Q: What surface of the target, an actinomycete thioredoxin, does this nanobody cover?

Target: MATTELTADTIQKTITENDIVLVDFWADWCGPCKRFGPIFEQSSESHPDVVHAKVDTEAEQQLAAELQITSIPTLMAFREGILVFNQAGALPAPALEQVVDAVKALDMDDVRAQIAAAGAAQS

Starting nanobody: QVQLVESGGGLVQPRGSLRLSCAASGFTKPPLSMSWYRQAPGKEREMVSTIYSAGGDTNYSDSVKGRFTISRDNAKNTVYLHMNSLKPEDTAVYYCNATFLYRNPWGQGTQVTVSS

The predicted pose of the binder on its target:
Amino acid sequence: MATTELTADTIQKTITENDIVLVDFWADWCGPCKRFGPIFEQSSESHPDVVHAKVDTEAEQQLAAELQITSIPTLMAFREGILVFNQAGALPAPALEQVVDAVKALDMDDVRAQIAAAGAAQS
Amino acid sequence: QVQLVESGGGLVQPRGSLRLSCAASGFTKPPLSMSWYRQAPGKEREMVSTIYSAGGDTNYSDSVKGRFTISRDNAKNTVYLHMNSLKPEDTAVYYCNATFLYRNPWGQGTQVTVSS
Repeated sequence: MATTELTADTIQKTITENDIVLVDFWADWCGPCKRFGPIFEQSSESHPDVVHAKVDTEAEQQLAAELQITSIPTLMAFREGILVFNQAGALPAPALEQVVDAVKALDMDDVRAQIAAAGAAQS
Repeated sequence: QVQLVESGGGLVQPRGSLRLSCAASGFTKPPLSMSWYRQAPGKEREMVSTIYSAGGDTNYSDSVKGRFTISRDNAKNTVYLHMNSLKPEDTAVYYCNATFLYRNPWGQGTQVTVSS
């Protein structure tokens, strides 16, 4: 097993200290989460350079609310501390692989430039 | 910029069928997935079906599984929702949604009304 549990106390450090972090938001009562869990675990074994983390939304209700998790499972991906993917639903294995590949292929200078341009337009 | 244009909504009798279309344009790389959502009055928007670019897998909500089929025509950049055995509970505005990295554009929606 290569997945890590996260809590409100640990999530920010994990996101800031690692290049790529995937976060699976789940709960034990959630049937689709049980289908996604094994897919996420296999991804963690295939991509040791990517942090695969899990948040139990029953244990971390306030964290889930702050991140606006309204359905589970939800997958978030962070690259260099920036949220770059957010989709609800249990991704099939090929779709999860495509997300990982797409996140690795991002030009983070371009992403940061787009964020700065959006902030400047608002001011 | 990405544009999603839904069509095919309308009024239908129970047990009837409709096909919704979502024509997508304005991108250089295809989306990671395309989805149909719906929102009935007074309810939250809910996922209906998703088709993924990798592998061609599909997902359906339990409420539509077995009755609805999502498909795509890559040559036309169009995603379809084939709706069969329609029920009054399927009455909603249906929205097309595309998933890219850090942006998830929506269409304007198309009304589906199943008479009771």

A: It covers a strand (target V84 to Q87), the following loop and a helical face running from P94 toward V111. Numbering is sequential along each chain, not an antibody scheme. Structures and outcomes alike are computed, so every verdict is a prediction and none is a measurement.

Q: Each round changes the nanobody, starting from the best design so far. What does L32->E + T99->A do?

A: It ranks far lower, with no reliable binding pose. In CDR1, L32 rests on target F85 and Q98; in CDR3, T99 touches target F85 and hydrogen-bonds to Q87. Putting a charge beside that aromatic ring could be costly, as could shrinking its other partner.

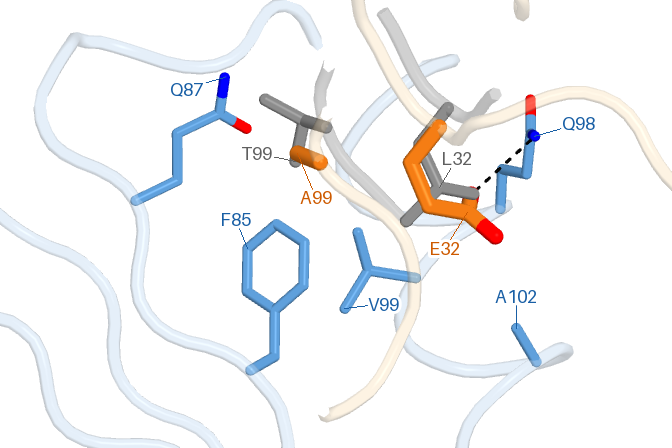
L32->E + T99->A near target F85, Q87 and Q98, with old side chains gray, new ones orange and target residues blue. Only one of the repeated predictions is pictured each time, with dashes for its possible hydrogen bonds; the text counts only contacts that most of the models share.

Q: What about A54->D + Y102->F?

A: The pair scores below the start, and its placement is uncertain. CDR2's A54 sits against target P94 and Q98, where a charge may fit poorly. Phenylalanine lacks the hydroxyl that lets CDR3's Y102 hydrogen-bond to target Q114. Either could be responsible.

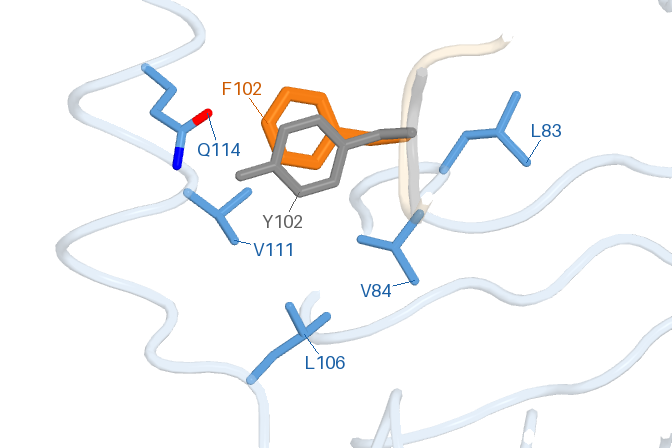
Y102->F beside target V84, V111 and Q114.

Q: And A54->L + L101->F?

A: This is computed to be strongly unfavorable, and no dependable pose emerges. CDR3's L101 nestles among target F85, A102, V103 and L106. Both changes add bulk at existing contacts, so crowding is plausible.

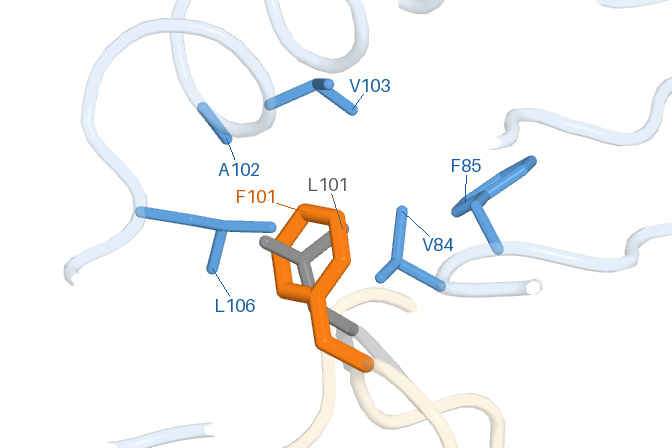
L101->F among target F85, A102, V103 and L106.

Q: How does Y52->F fare?

A: It ranks about level and is not kept. This CDR2 ring still lies on target P92 and A95 and now reaches Q87 and L91, suggesting the hydroxyl is dispensable. Nanobody K65 also comes near target R35, a like charge that may offset any gain.

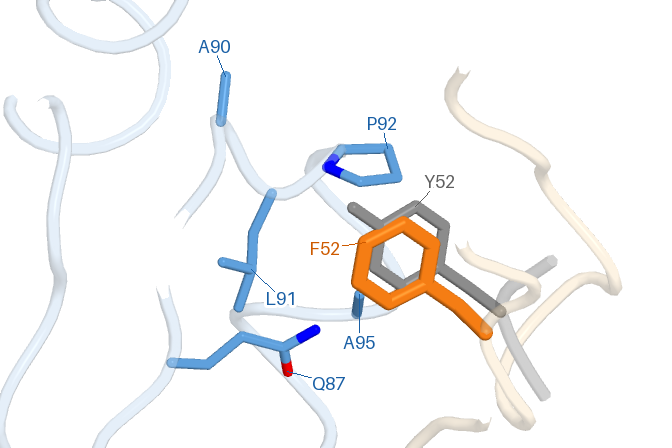
Y52->F near target Q87, L91, P92 and A95.

Q: What happens with Y102->V?

A: It ranks far higher and becomes the best design so far. Valine keeps the backbone hydrogen bond with target V84 and the contacts with V84 and V111, while giving up Q114. Lost contacts hardly explain a gain, but valine's preference for extended backbone may suit pairing with the target strand.

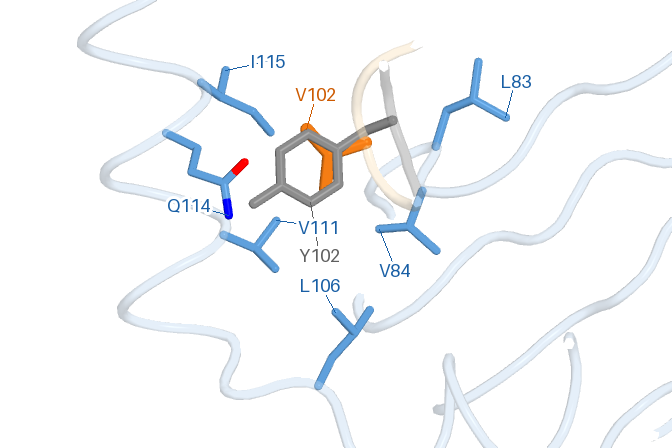
Y102->V beside target V84, V111 and Q114.

Q: And T50->G + S53->D, in CDR2?

A: The result scores below the best design so far. D53 hydrogen-bonds to target Q98, which serine only grazes. However, G50 gives up a faint contact with target Q87, and nanobody N104 loses its bond to the backbone of target N86. Those losses may outweigh the new bond.

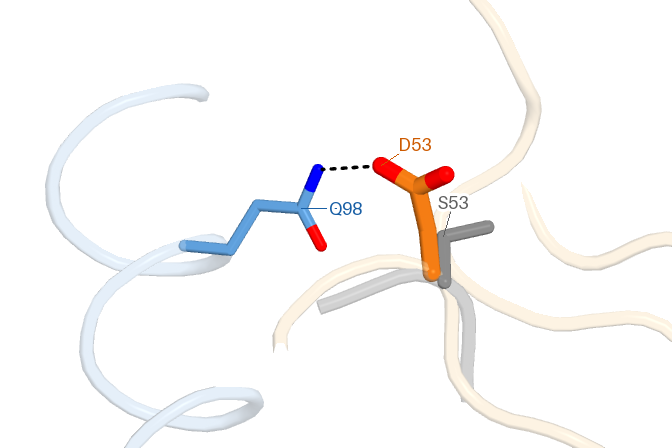
S53->D beside target Q98.

Q: What comes of T99->V + R103->M?

A: The pair is computed to be favorable, and both changes carry forward. Nanobody V99 still touches target F85 and Q87, without threonine's hydrogen bond. A nonpolar group of similar shape may suit the ring better. Position 103 only brushes target Q114 either way, but its contribution cannot be separated.

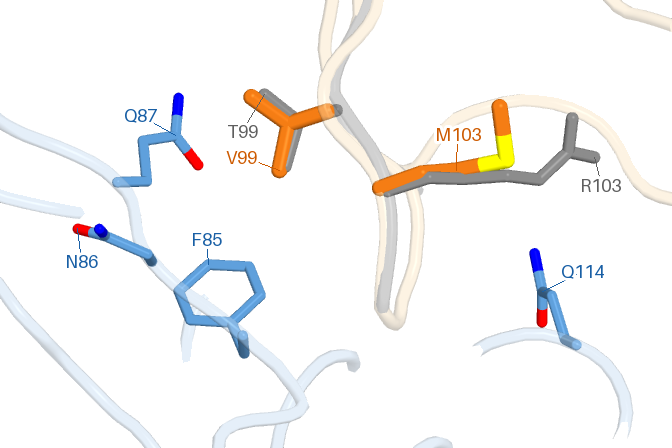
T99->V + R103->M near target F85, Q87 and Q114.

Q: How about S33->N + N59->Y?

A: That ranks far lower. In CDR1, asparagine keeps serine's hydrogen bond to target Q87. CDR2's N59, initially bonded to the backbone of target A90, has no stable contact by now, and tyrosine makes none. The contacts leave this drop unexplained.

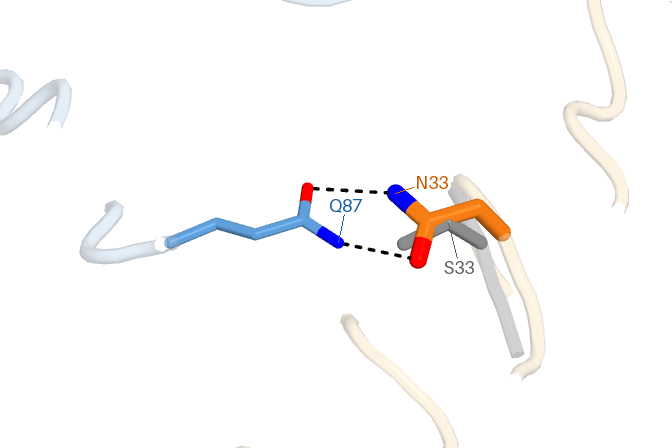
S33->N beside target Q87.

Q: What does L32->V + L101->M do?

A: It scores above the best design so far and replaces it. Both residues keep their partners and also reach target V99. Nanobody P31 gains a backbone hydrogen bond to target Q98, while nanobody V102 loses its packing against target V84. A shorter side chain and a more flexible one may together settle better against the helix.

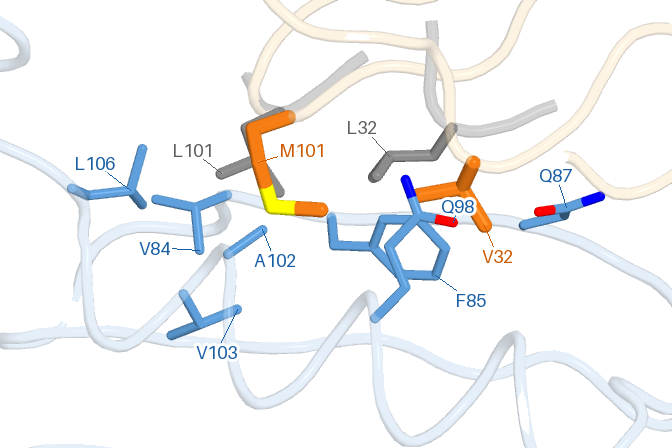
L32->V + L101->M near target F85, Q98, A102, V103 and L106.

Q: And P30->Y + S33->V, in CDR1?

A: The design ranks far lower and has no trustworthy pose. P30 only skims target Q98, whereas S33 hydrogen-bonds to target Q87, which a valine side chain cannot do. That loss is a plausible cause, though replacing proline could also disturb the loop.

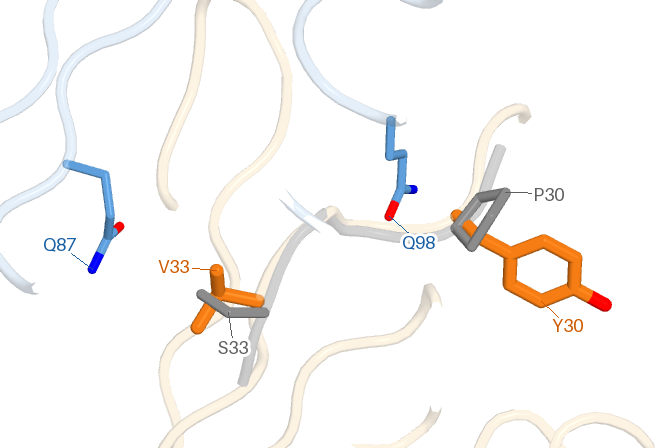
P30->Y + S33->V near target Q87 and Q98.

Q: What about V32->Y + A54->R?

A: These are computed to be highly unfavorable, leaving the complex poorly defined. V32 fits against target F85, Q98 and V99, and A54 against target P94 and Q98. Much larger side chains probably lack room along this helix.

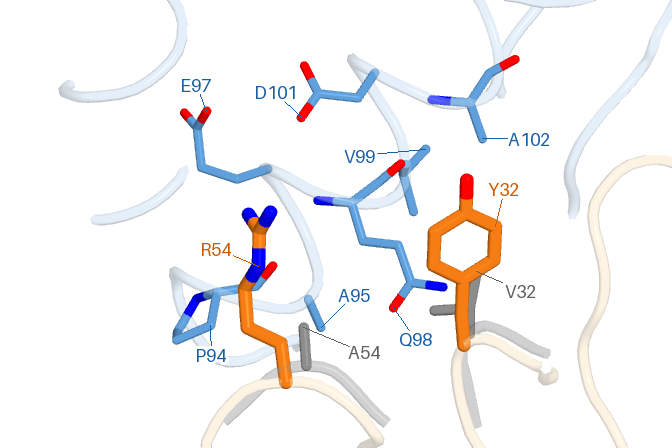
V32->Y + A54->R, laid onto the earlier design's pose, near target P94, Q98 and V99.

Q: How does S53->A + A54->S turn out?

A: It scores below the best design so far. Position 53 still only grazes target Q98. S54 keeps alanine's contacts and adds hydrogen bonds to target Q98 and the backbone of P94, but nanobody P31 loses its bond to Q98. The new bonds may not repay that loss and the cost of taking a hydroxyl out of water.

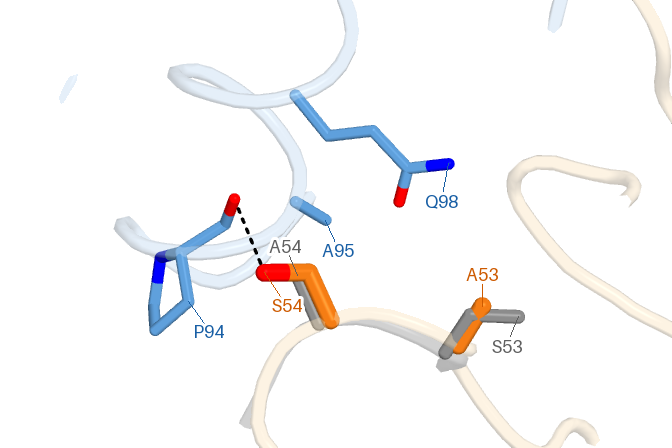
S53->A + A54->S near target P94, A95 and Q98.

Q: And P30->K?

A: The ranking is essentially unchanged, so proline stays. Both residues make only glancing contact with target Q98. Proline therefore seems inessential here, which points tentatively to S33->V in the earlier pairing with P30->Y.

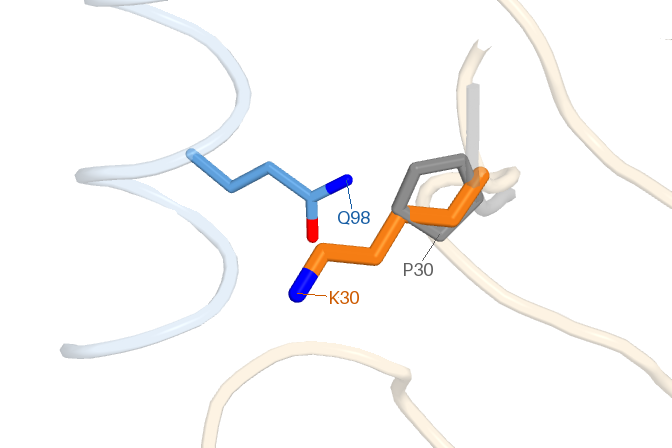
P30->K near target Q98.

Q: What happens with S33->T + A54->L?

A: It ranks far lower, with no credible placement. Threonine retains a hydroxyl but adds a methyl beside target Q87, while leucine enlarges the residue facing target P94 and Q98. Both leucine variants at 54 drop steeply, consistent with tight space, though neither isolates it.

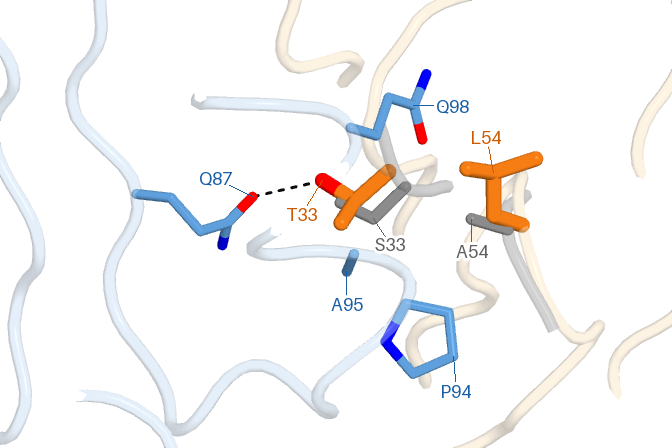
S33->T + A54->L near target Q87, P94 and Q98.

Q: What about V32->W + V102->L?

A: This scores far below the best design so far, and the pose is unresolved. Tryptophan may overfill valine's place between target F85 and the helix. Leucine could disturb the backbone pairing of nanobody V102 with target V84, or its fit against V111.

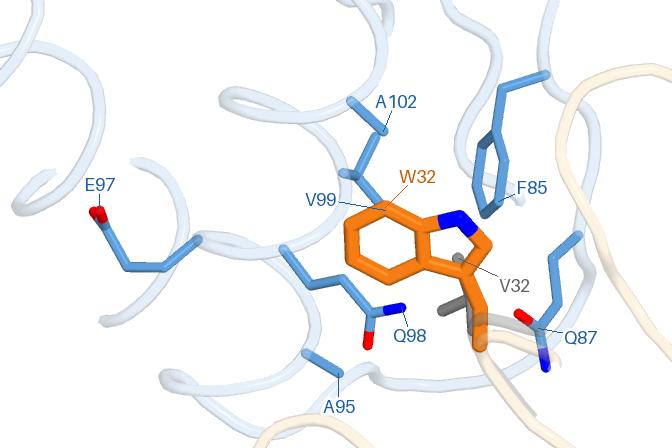
V32->W, laid onto the earlier design's pose, near target F85, Q98 and V99.

Q: And S53->N + N104->F?

A: The pair is computed to be very unfavorable. N53, like serine, hardly reaches target Q98. In CDR3, F104 lies against target F85 and N86 but lacks asparagine's hydrogen bond to the N86 backbone. Nanobody V102 regains its packing with target V84. As in the round with T50->G, losing the N86 bond accompanies a drop, suggesting it matters.

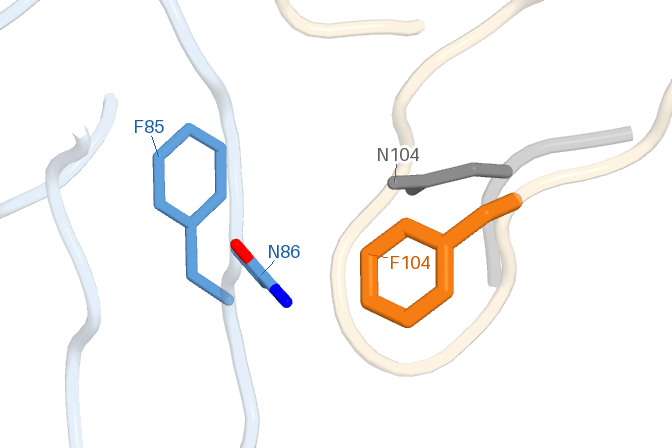
N104->F beside target F85 and N86.

Q: Which design is best overall?

A: The one carrying L32->V + T99->V + L101->M + Y102->V + R103->M. It ranks far higher than the start, with a confidently predicted interface.

Final nanobody: QVQLVESGGGLVQPRGSLRLSCAASGFTKPPVSMSWYRQAPGKEREMVSTIYSAGGDTNYSDSVKGRFTISRDNAKNTVYLHMNSLKPEDTAVYYCNAVFMVMNPWGQGTQVTVSS

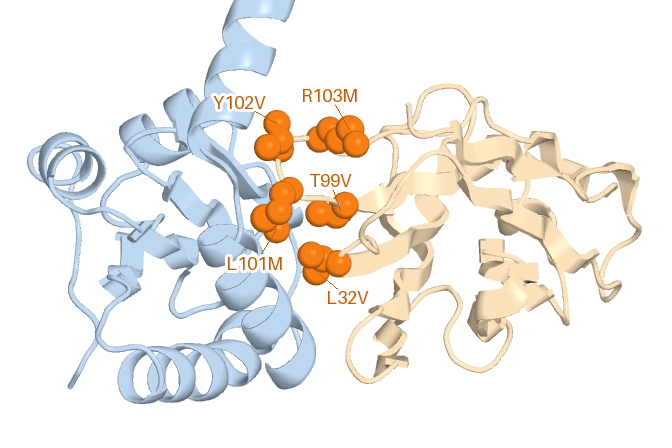
The final complex, with the target pale blue, the nanobody pale orange and side chains that differ from the start as orange spheres.

Q: What does this target want from a binder?

A: The predictions favor modest nonpolar side chains around target F85: valines at nanobody positions 32 and 99, and a flexible methionine at 101 reaching target V99, A102, V103 and L106. Valine at nanobody 102, pairing with target V84, is the only gain traced to a single change. In CDR2, they favor an aromatic ring at 52 over target P92 and A95 and a small alanine at 54, while D57 also touches target P92.

The favored design holds hydrogen bonds from nanobody S33 to target Q87, from N104 to the target N86 backbone, and from the P31 backbone to target Q98. The predictions argue against bulk or charge at nanobody 32 and 54, replacing S33, and trading existing hydrogen bonds for extra contacts, though these cautions all rest on paired changes.